Swaps in a minibinder against SACE_1553

The target was the putative hydro-lyase SACE_1553 from Saccharopolyspora erythraea.

Target sequence: MSPAAARAAFRAGLRVPTSGYSAGWTQANLIALPRDYAYDFLLFAQRNPKSCPVLDVTEPGETSASIFAGDLRTDLPAYRVYRDGELVEEVGDVTGLWRDDLVSFLVGCSFTFEAALLEAGVPVRHIETGGNVPMYRTNRDCRPAGRMSGPLVVSMRPVPASMVATAVRITSRYPAVHGAPVHIGEPADLGIGDIDSPDFGEPVEIRPGEIPVFWACGVTPQAAVMQSRPPFAIGHAPGHMAITDARDSEFLVP

Starting binder sequence: RRYFSEEAMNAAVDNVVEGAIDAREPGAESDLEYRYRQLVADLLDALSPKRRKEAIDMLEEYLR

Folding the sequences together gives this model.
Amino acid sequence: MSPAAARAAFRAGLRVPTSGYSAGWTQANLIALPRDYAYDFLLFAQRNPKSCPVLDVTEPGETSASIFAGDLRTDLPAYRVYRDGELVEEVGDVTGLWRDDLVSFLVGCSFTFEAALLEAGVPVRHIETGGNVPMYRTNRDCRPAGRMSGPLVVSMRPVPASMVATAVRITSRYPAVHGAPVHIGEPADLGIGDIDSPDFGEPVEIRPGEIPVFWACGVTPQAAVMQSRPPFAIGHAPGHMAITDARDSEFLVP
Amino acid sequence: RRYFSEEAMNAAVDNVVEGAIDAREPGAESDLEYRYRQLVADLLDALSPKRRKEAIDMLEEYLR
């Protein structure tokens, strides 16, 4: 399904997770903030490029972007609305909530490097089980910027010990979608007390001979919104991503 | 509470070191030397300080 066809289906009311939609086309996290917060967030993203690799930014009030020839208000399957850092609703359409001062950021998504891992024969456990990748707030703070601050959030994938270097090598070629892992091994080093109790997503089994490997996660911007408490923000709902007009191959570096 | 064996972790560190050695070899990846340096940095930076020191010691011994 083309990006345009998928966006039209979502605009028409289709509410599904976007994993597997428009294969080969990059999906993105959405965060939209009032213009007064846009510079703080852009500086935050610049200071935290592994967590917040920005793919595109709109002018204030614009509902399309150079890599998103749709309508950001209607063309994702579901949205989360935040007021003063609190999640206040999940909706399929934000047209009635949209403000002329919103600056929208499209942030890279790990779906792009997961396809490369699978093609190389690296198992991706959460895909095998049909769940969302487990994600954890850590004891490492992102570098703050103006009014924006928050913890580094990581995703975890168990990797066979013999494939750890392969997982690093493959994902290192995708800096625009989080790049190489930030941690290999002991969860306690990240302040994770119970790996079976992720803050987001579902836990996965770590089988004998596997090592947990941790990547910076695109949920970090929404965690920063919840901590920093801007008066208003719109994000994508988990797993309900912006399907862009960019190819996954555009983000592979030689 | 431990989620993986010490043997598995040692094997992963060995694999990281092998990956770093392989990255320096001319081969399938690229002739671009800065690519090899970046991959080695990425491999080592993902390890804890203790494991990173172990990996660096192993690499220095191999390269001498």

All structures and binding outcomes here were computed, so they are presumably fair guesses but not measurements.

The first variant swapped binder Asp42 to Glu and came out about level with the start in the prediction. Both side chains, in the second helix, rested against target Ala180. The extra methylene kept the charge and found no new partner, and the swap was not kept.

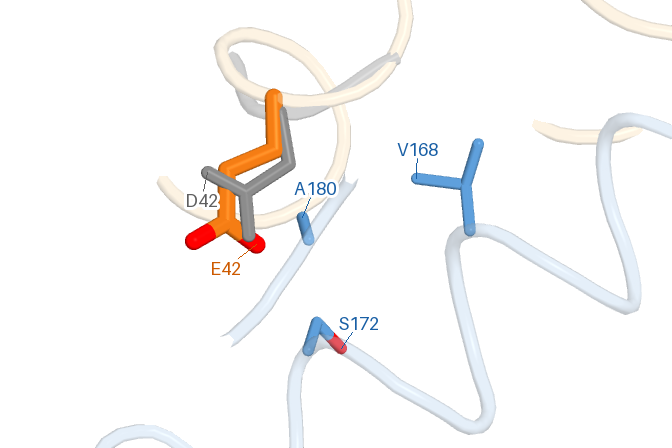
Binder Asp42 to Glu, with the old side chain in gray, the new one in orange and target Val168, Ser172 and Ala180 in blue. Throughout, dashed lines are the polar contacts of just the one model drawn; the description keeps to bonds found in a majority of the models.

Swapping binder Phe4 to Leu, Arg35 to Leu and Leu47 to Met gave a variant predicted to bind far worse than the start. Phe4, in the opening loop, had lain against target Gly185, Glu186, Ile211 and Pro212. Binder Arg35 had hydrogen-bonded to the backbone of target Pro254, and binder Leu47 had touched target Ile184. The variant could not be placed reliably on the target. Losing the ring or the hydrogen bond may have mattered, but no swap could be blamed alone.

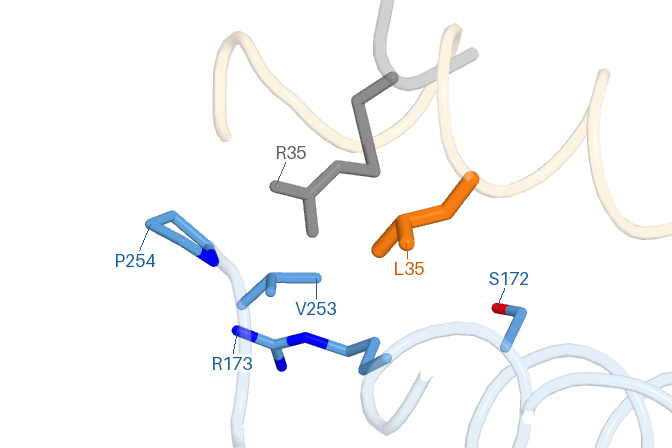
Binder Arg35 to Leu, overlaid on the earlier pose, with target Ser172, Arg173, Val253 and Pro254.

Binder Glu33 to Asp left the prediction essentially unchanged. Neither residue at this second-helix position kept contact with the target, so shortening the side chain probably had little to disturb. The start remained the best design so far.

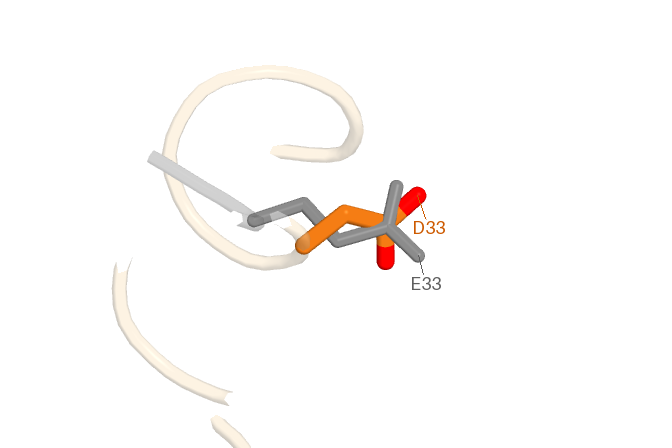
Binder Glu33 to Asp, with no target residue near enough to draw.

The next variant combined binder Arg1 to Val, Ala8 to Asn and Gly19 to Arg, and came out far behind in the prediction. Arg1 had formed a salt bridge with target Asp196. In the binder's first helix, Ala8 had sat against target Gly209, while Gly19 had grazed target Ala165. No trustworthy binding arrangement emerged. Valine cannot form a salt bridge, and the two larger residues may have crowded the interface, but these effects were not separated.

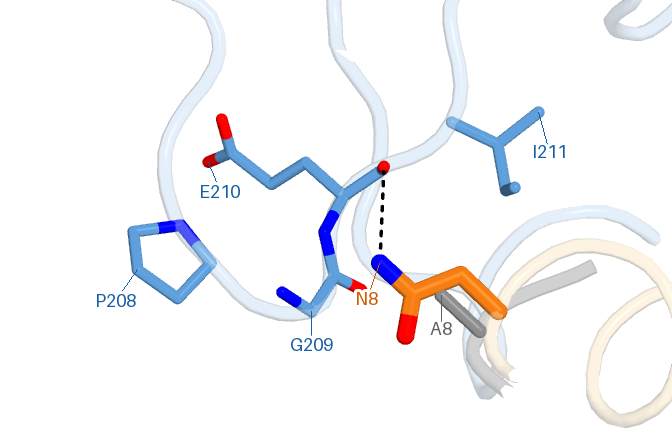
Binder Ala8 to Asn beside target Pro208, Gly209, Glu210 and Ile211.

With binder Tyr3 to Met, Asn15 to Leu and Asp42 to Phe, predicted binding was far worse than for the start. Tyr3 had nestled against target Pro187 and Ile195 and hydrogen-bonded to the latter's backbone. Asn15, in the binder's first helix, had bonded to the backbone of target Ser162, Val164 and Ala165, which a leucine side chain cannot do. Lost hydrogen bonds or new bulk near target Ala180 could have been responsible, though the modelled complex was too uncertain to tell.

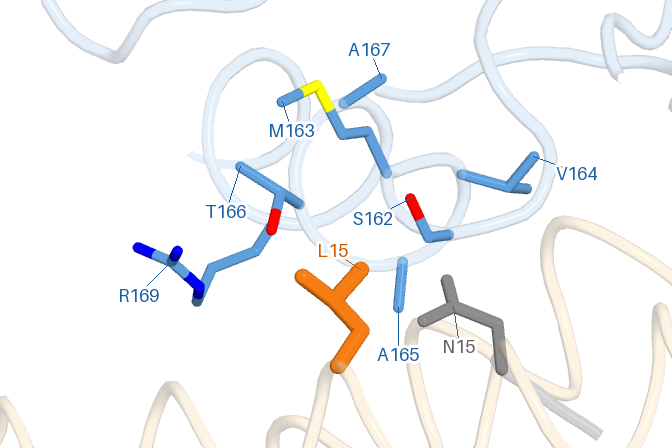
Binder Asn15 to Leu, overlaid on the earlier pose, with target residues including Ser162, Val164 and Ala165.

A variant carrying binder Glu29 to Tyr, Asp42 to Met and Ala46 to Ile came out behind the start in the prediction. Tyr29 lay against target Arg169, where Glu29 had made a salt bridge. Binder Met42 reached target Ser172 as well as Ala180. Binder Ile46 kept the backbone-to-backbone hydrogen bond with target Ile184 and spread onto Pro181, Val182 and His183. The wider contact did not pay off, perhaps because the lost salt bridge or added bulk outweighed it.

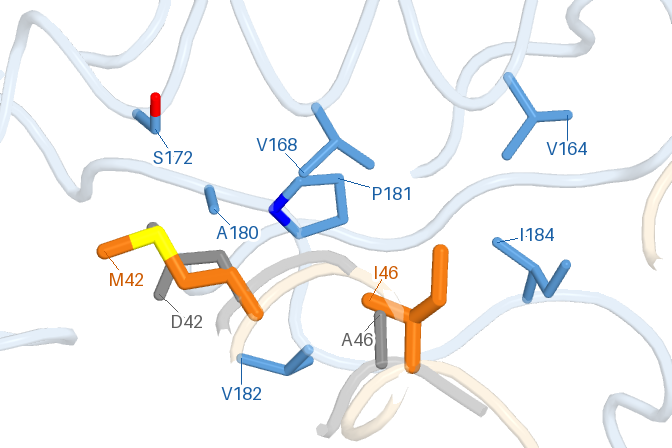
Binder Ala46 to Ile and Asp42 to Met, with target residues including Ser172, Ala180, Pro181, Val182 and Ile184.

On its own, binder Asn15 to Glu was predicted to bind worse than the start. Glu15 still touched target Ser162 but lost the hydrogen bonds to the target backbone. Elsewhere, binder Ala12 and Asp42 gained contacts, while binder Leu47 left target Ile184. Glutamate is longer than asparagine, is charged and normally cannot donate a hydrogen bond, so it probably fitted this stretch of backbone poorly.

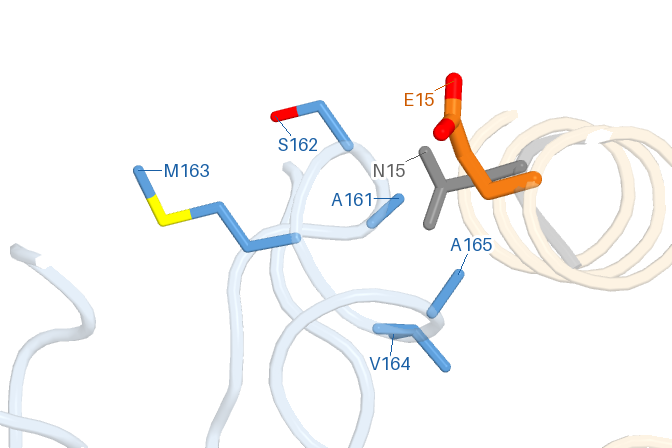
Binder Asn15 to Glu beside target Ala161 through Ala165.

The single swap of binder Met9 to Ala put the variant far behind the start in the prediction. Met9 had reached from the first helix to target Ile211, and without it the binder had no dependable placement. This suggested that the long, greasy side chain supplied important packing that a methyl group could not.

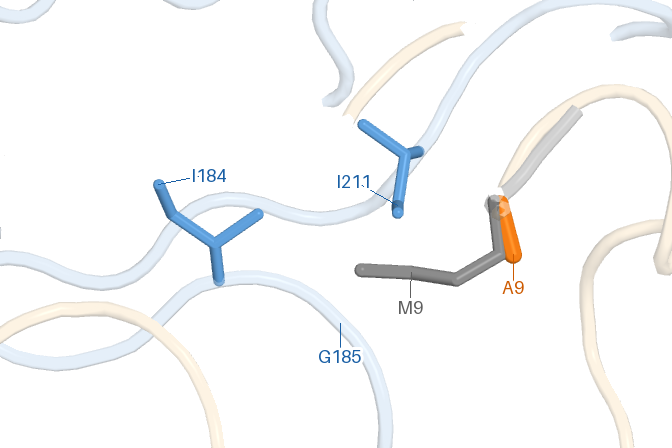
Binder Met9 to Ala near target Ile184, Gly185 and Ile211.

Pairing binder Ala12 to Lys with Ala46 to Pro made predicted binding far worse. Ala12 had sat against target Ala161, and the backbone of Ala46 had hydrogen-bonded to that of target Ile184. The new contacts could not be read with confidence. Lysine may have been too large, while proline lacks a backbone amide hydrogen and tends to disrupt helices, so either could have done the damage.

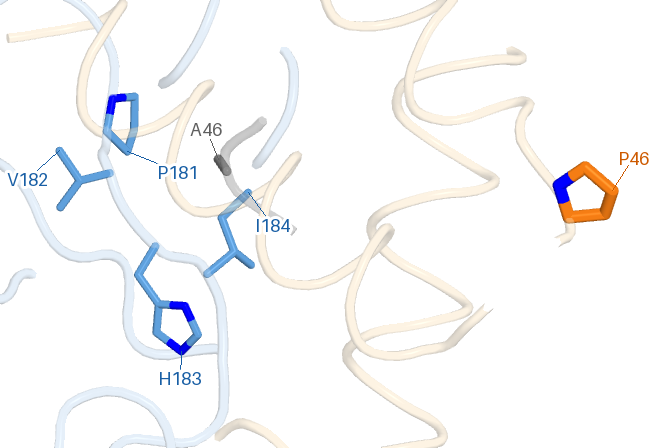
Binder Ala46 to Pro, overlaid on the earlier pose, with target Pro181 through Ile184.

Binder Met9 to Ala, this time with Arg35 to His, came out far behind the start in the prediction. The original residues had touched target Ile211 and Pro254, respectively, and the variant gave no convincing complex. Since Met9 to Ala had had this effect alone, the result said little about histidine.

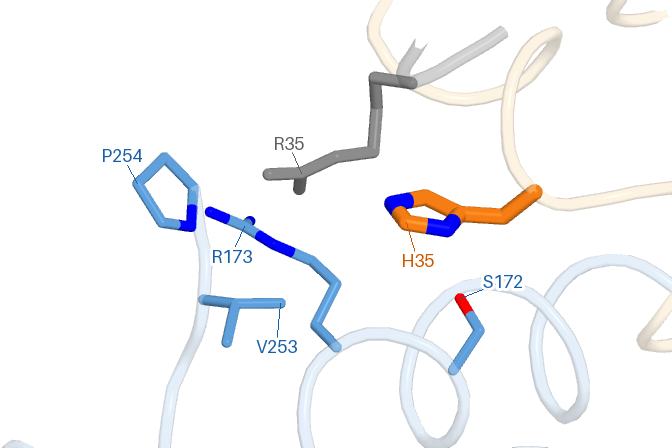
Binder Arg35 to His, overlaid on the earlier pose, with target Ser172, Arg173, Val253 and Pro254.

Binder Arg24 to Leu was predicted to bind better than the start, and this variant became the best design so far. Neither residue, in the first helix, made steady contact with the target. Elsewhere, binder Met9 gained contact with target Gly185, and binder Arg35 no longer lay close to the likewise positive target Arg173. Reduced repulsion may have helped, but the contacts offered no direct explanation.

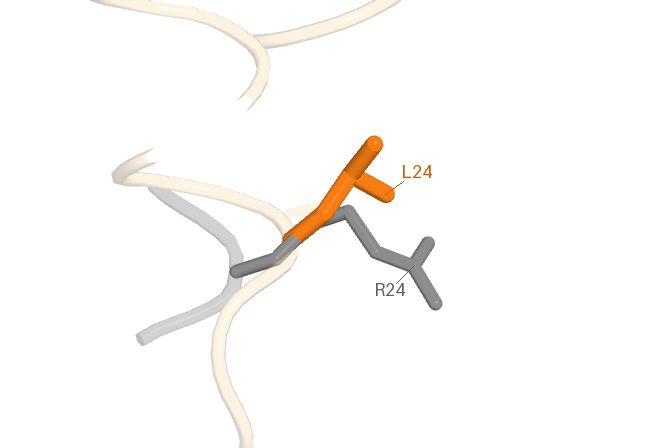
Binder Arg24 to Leu, with no target residue near enough to draw.

Built on that design, a variant with binder Phe4 to Trp, Ala12 to Val and Leu43 to Ala came out far behind in the prediction. Trp4 traded target Gly185 for Pro187, while binder Tyr3 lost both its contact with that proline and its hydrogen bond to target Ile195. Binder Val12 touched target Ala161, Val164 and Ile211. Binder Leu43 had pressed against target Ala165 and Val168, whereas alanine only brushed Val168 and Ile184. A displaced tyrosine and thinner hydrophobic packing were both plausible causes.

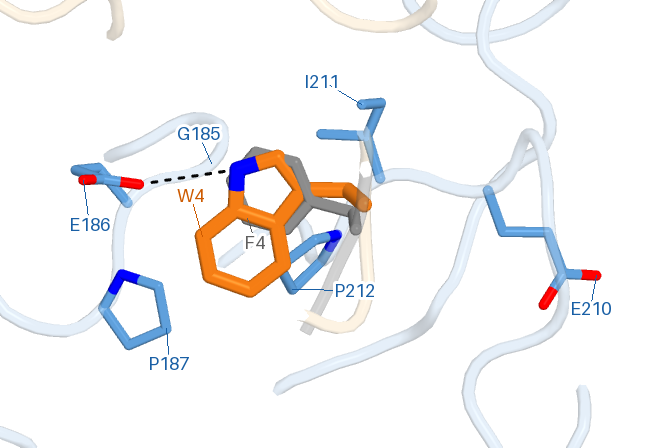
Binder Phe4 to Trp among target Gly185, Glu186, Pro187, Glu210, Ile211 and Pro212.

The combination of binder Asp14 to Ala, Asn15 to Ser and Asp42 to Glu came out ahead in the prediction, and all three joined Leu24 in the best design so far. Position 14 had no lasting target contact before or after. Binder Ser15 kept hydrogen bonds to the backbone of target Ser162 and Ala165, and binder Glu42 stayed against target Ala180. Asp42 to Glu had earlier been neutral, so the gain may have come from the compact serine or from alanine's preference for helices, though neither was tested alone.

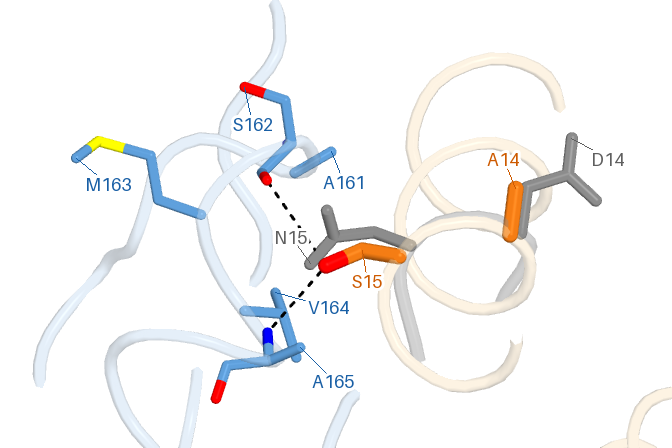
Binder Asn15 to Ser and Asp14 to Ala, with target Ala161 through Ala165.

Swapping binder Ala12 to Arg gave a variant predicted to bind far worse than the best design so far. By then Ala12 was tucked against target Ala161, Val164 and Ile211. With arginine, the binder's position became uncertain, most likely because this tight, nonpolar spot could not take a long, charged side chain.

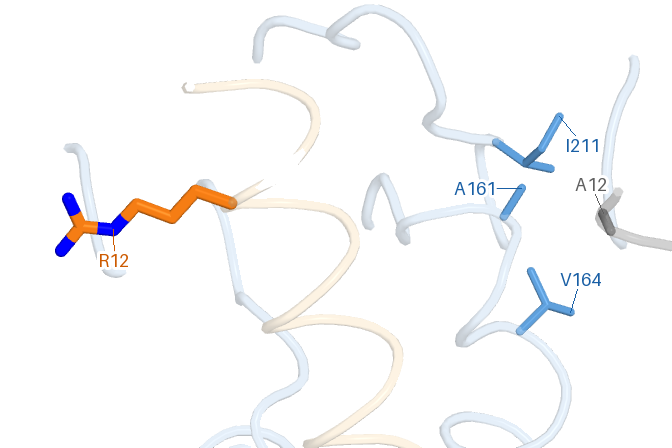
Binder Ala12 to Arg, overlaid on the earlier pose, with target Ala161, Val164 and Ile211.

Together, binder Pro26 to Met and Glu29 to Arg were predicted to improve binding, and both were carried forward. Neither position held a steady target contact before or after, as Glu29 had already lost its salt bridge with target Arg169. The contacts therefore did not explain the gain, although replacing a proline might have steadied the first helix.

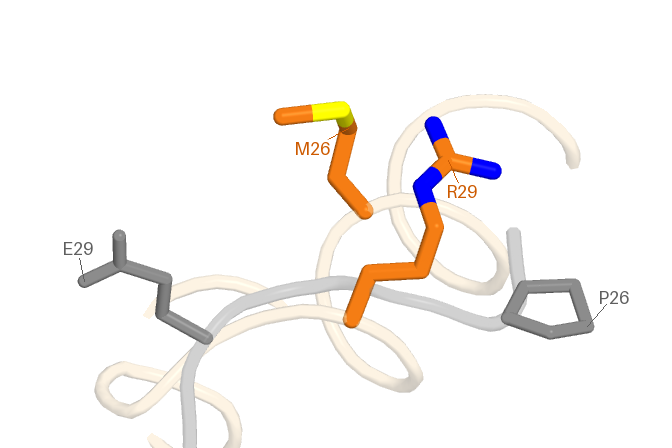
Binder Pro26 to Met and Glu29 to Arg, with the old binder overlaid on the new pose and no target residue near enough to draw.

A variant with binder Phe4 to Met, Leu39 to Ile and Leu43 to Ala fell behind the best design so far in the prediction. Met4 kept the ring's partners, but Ile39 only skimmed target Val168 and Arg169, where leucine had packed, and Ala43 barely reached the target. Binder Arg35 also stopped packing against target Pro254. A new salt bridge between binder Glu42 and target Lys50 did not make up the difference. Looser packing along the second helix seemed the likeliest cause.

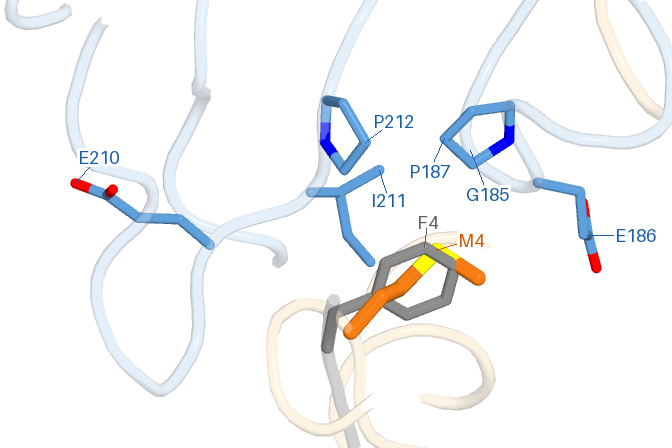
Binder Phe4 to Met among target Gly185, Glu186, Pro187, Glu210, Ile211 and Pro212.

The best design overall carried binder Asp14 to Ala, Asn15 to Ser, Arg24 to Leu, Pro26 to Met, Glu29 to Arg and Asp42 to Glu. It was predicted to bind far better than the start, with a confidently modelled interface.

Final binder sequence: RRYFSEEAMNAAVASVVEGAIDALEMGARSDLEYRYRQLVAELLDALSPKRRKEAIDMLEEYLR

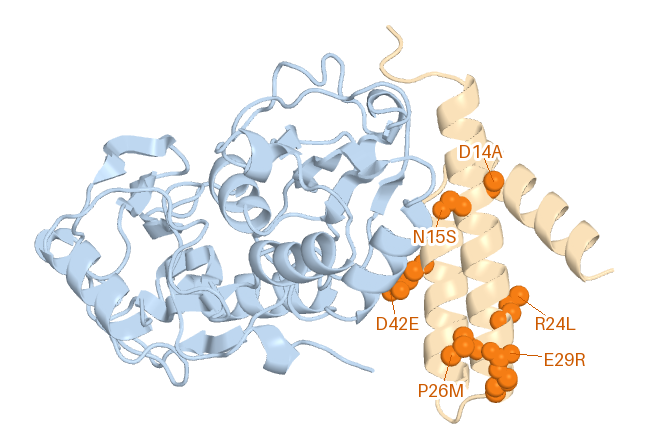
The whole final complex, with the target in pale blue, the binder in pale orange and the side chains that differ from the start as orange spheres.

The predictions favored a binder that kept its hydrophobic contacts: Tyr3 on target Pro187 and Ile195, Phe4 and Met9 on target Ile211, Leu39 and Leu43 around target Val168, and Leu47 on target Ile184. Of these, only Met9 was tested alone. They also favored alanine at the close approaches, most clearly binder position 12 and more tentatively 8 and 46. The preferred polar contacts were a small, neutral hydrogen-bonding residue at binder position 15, binder Arg1 paired with target Asp196, binder Arg35 bonded to target Ser172 and Pro254, and the backbone of binder Ala46 bonded to target Ile184. Either Asp or Glu suited binder position 42.

In the binder, the predictions argued against trimming Met9 or putting long, charged residues at 12 or 15, and, less directly, against alanine at 43 or proline at 46. Every predicted gain included a first-helix swap with no steady target contact, so the favored course was to preserve the contact face and vary the positions around it.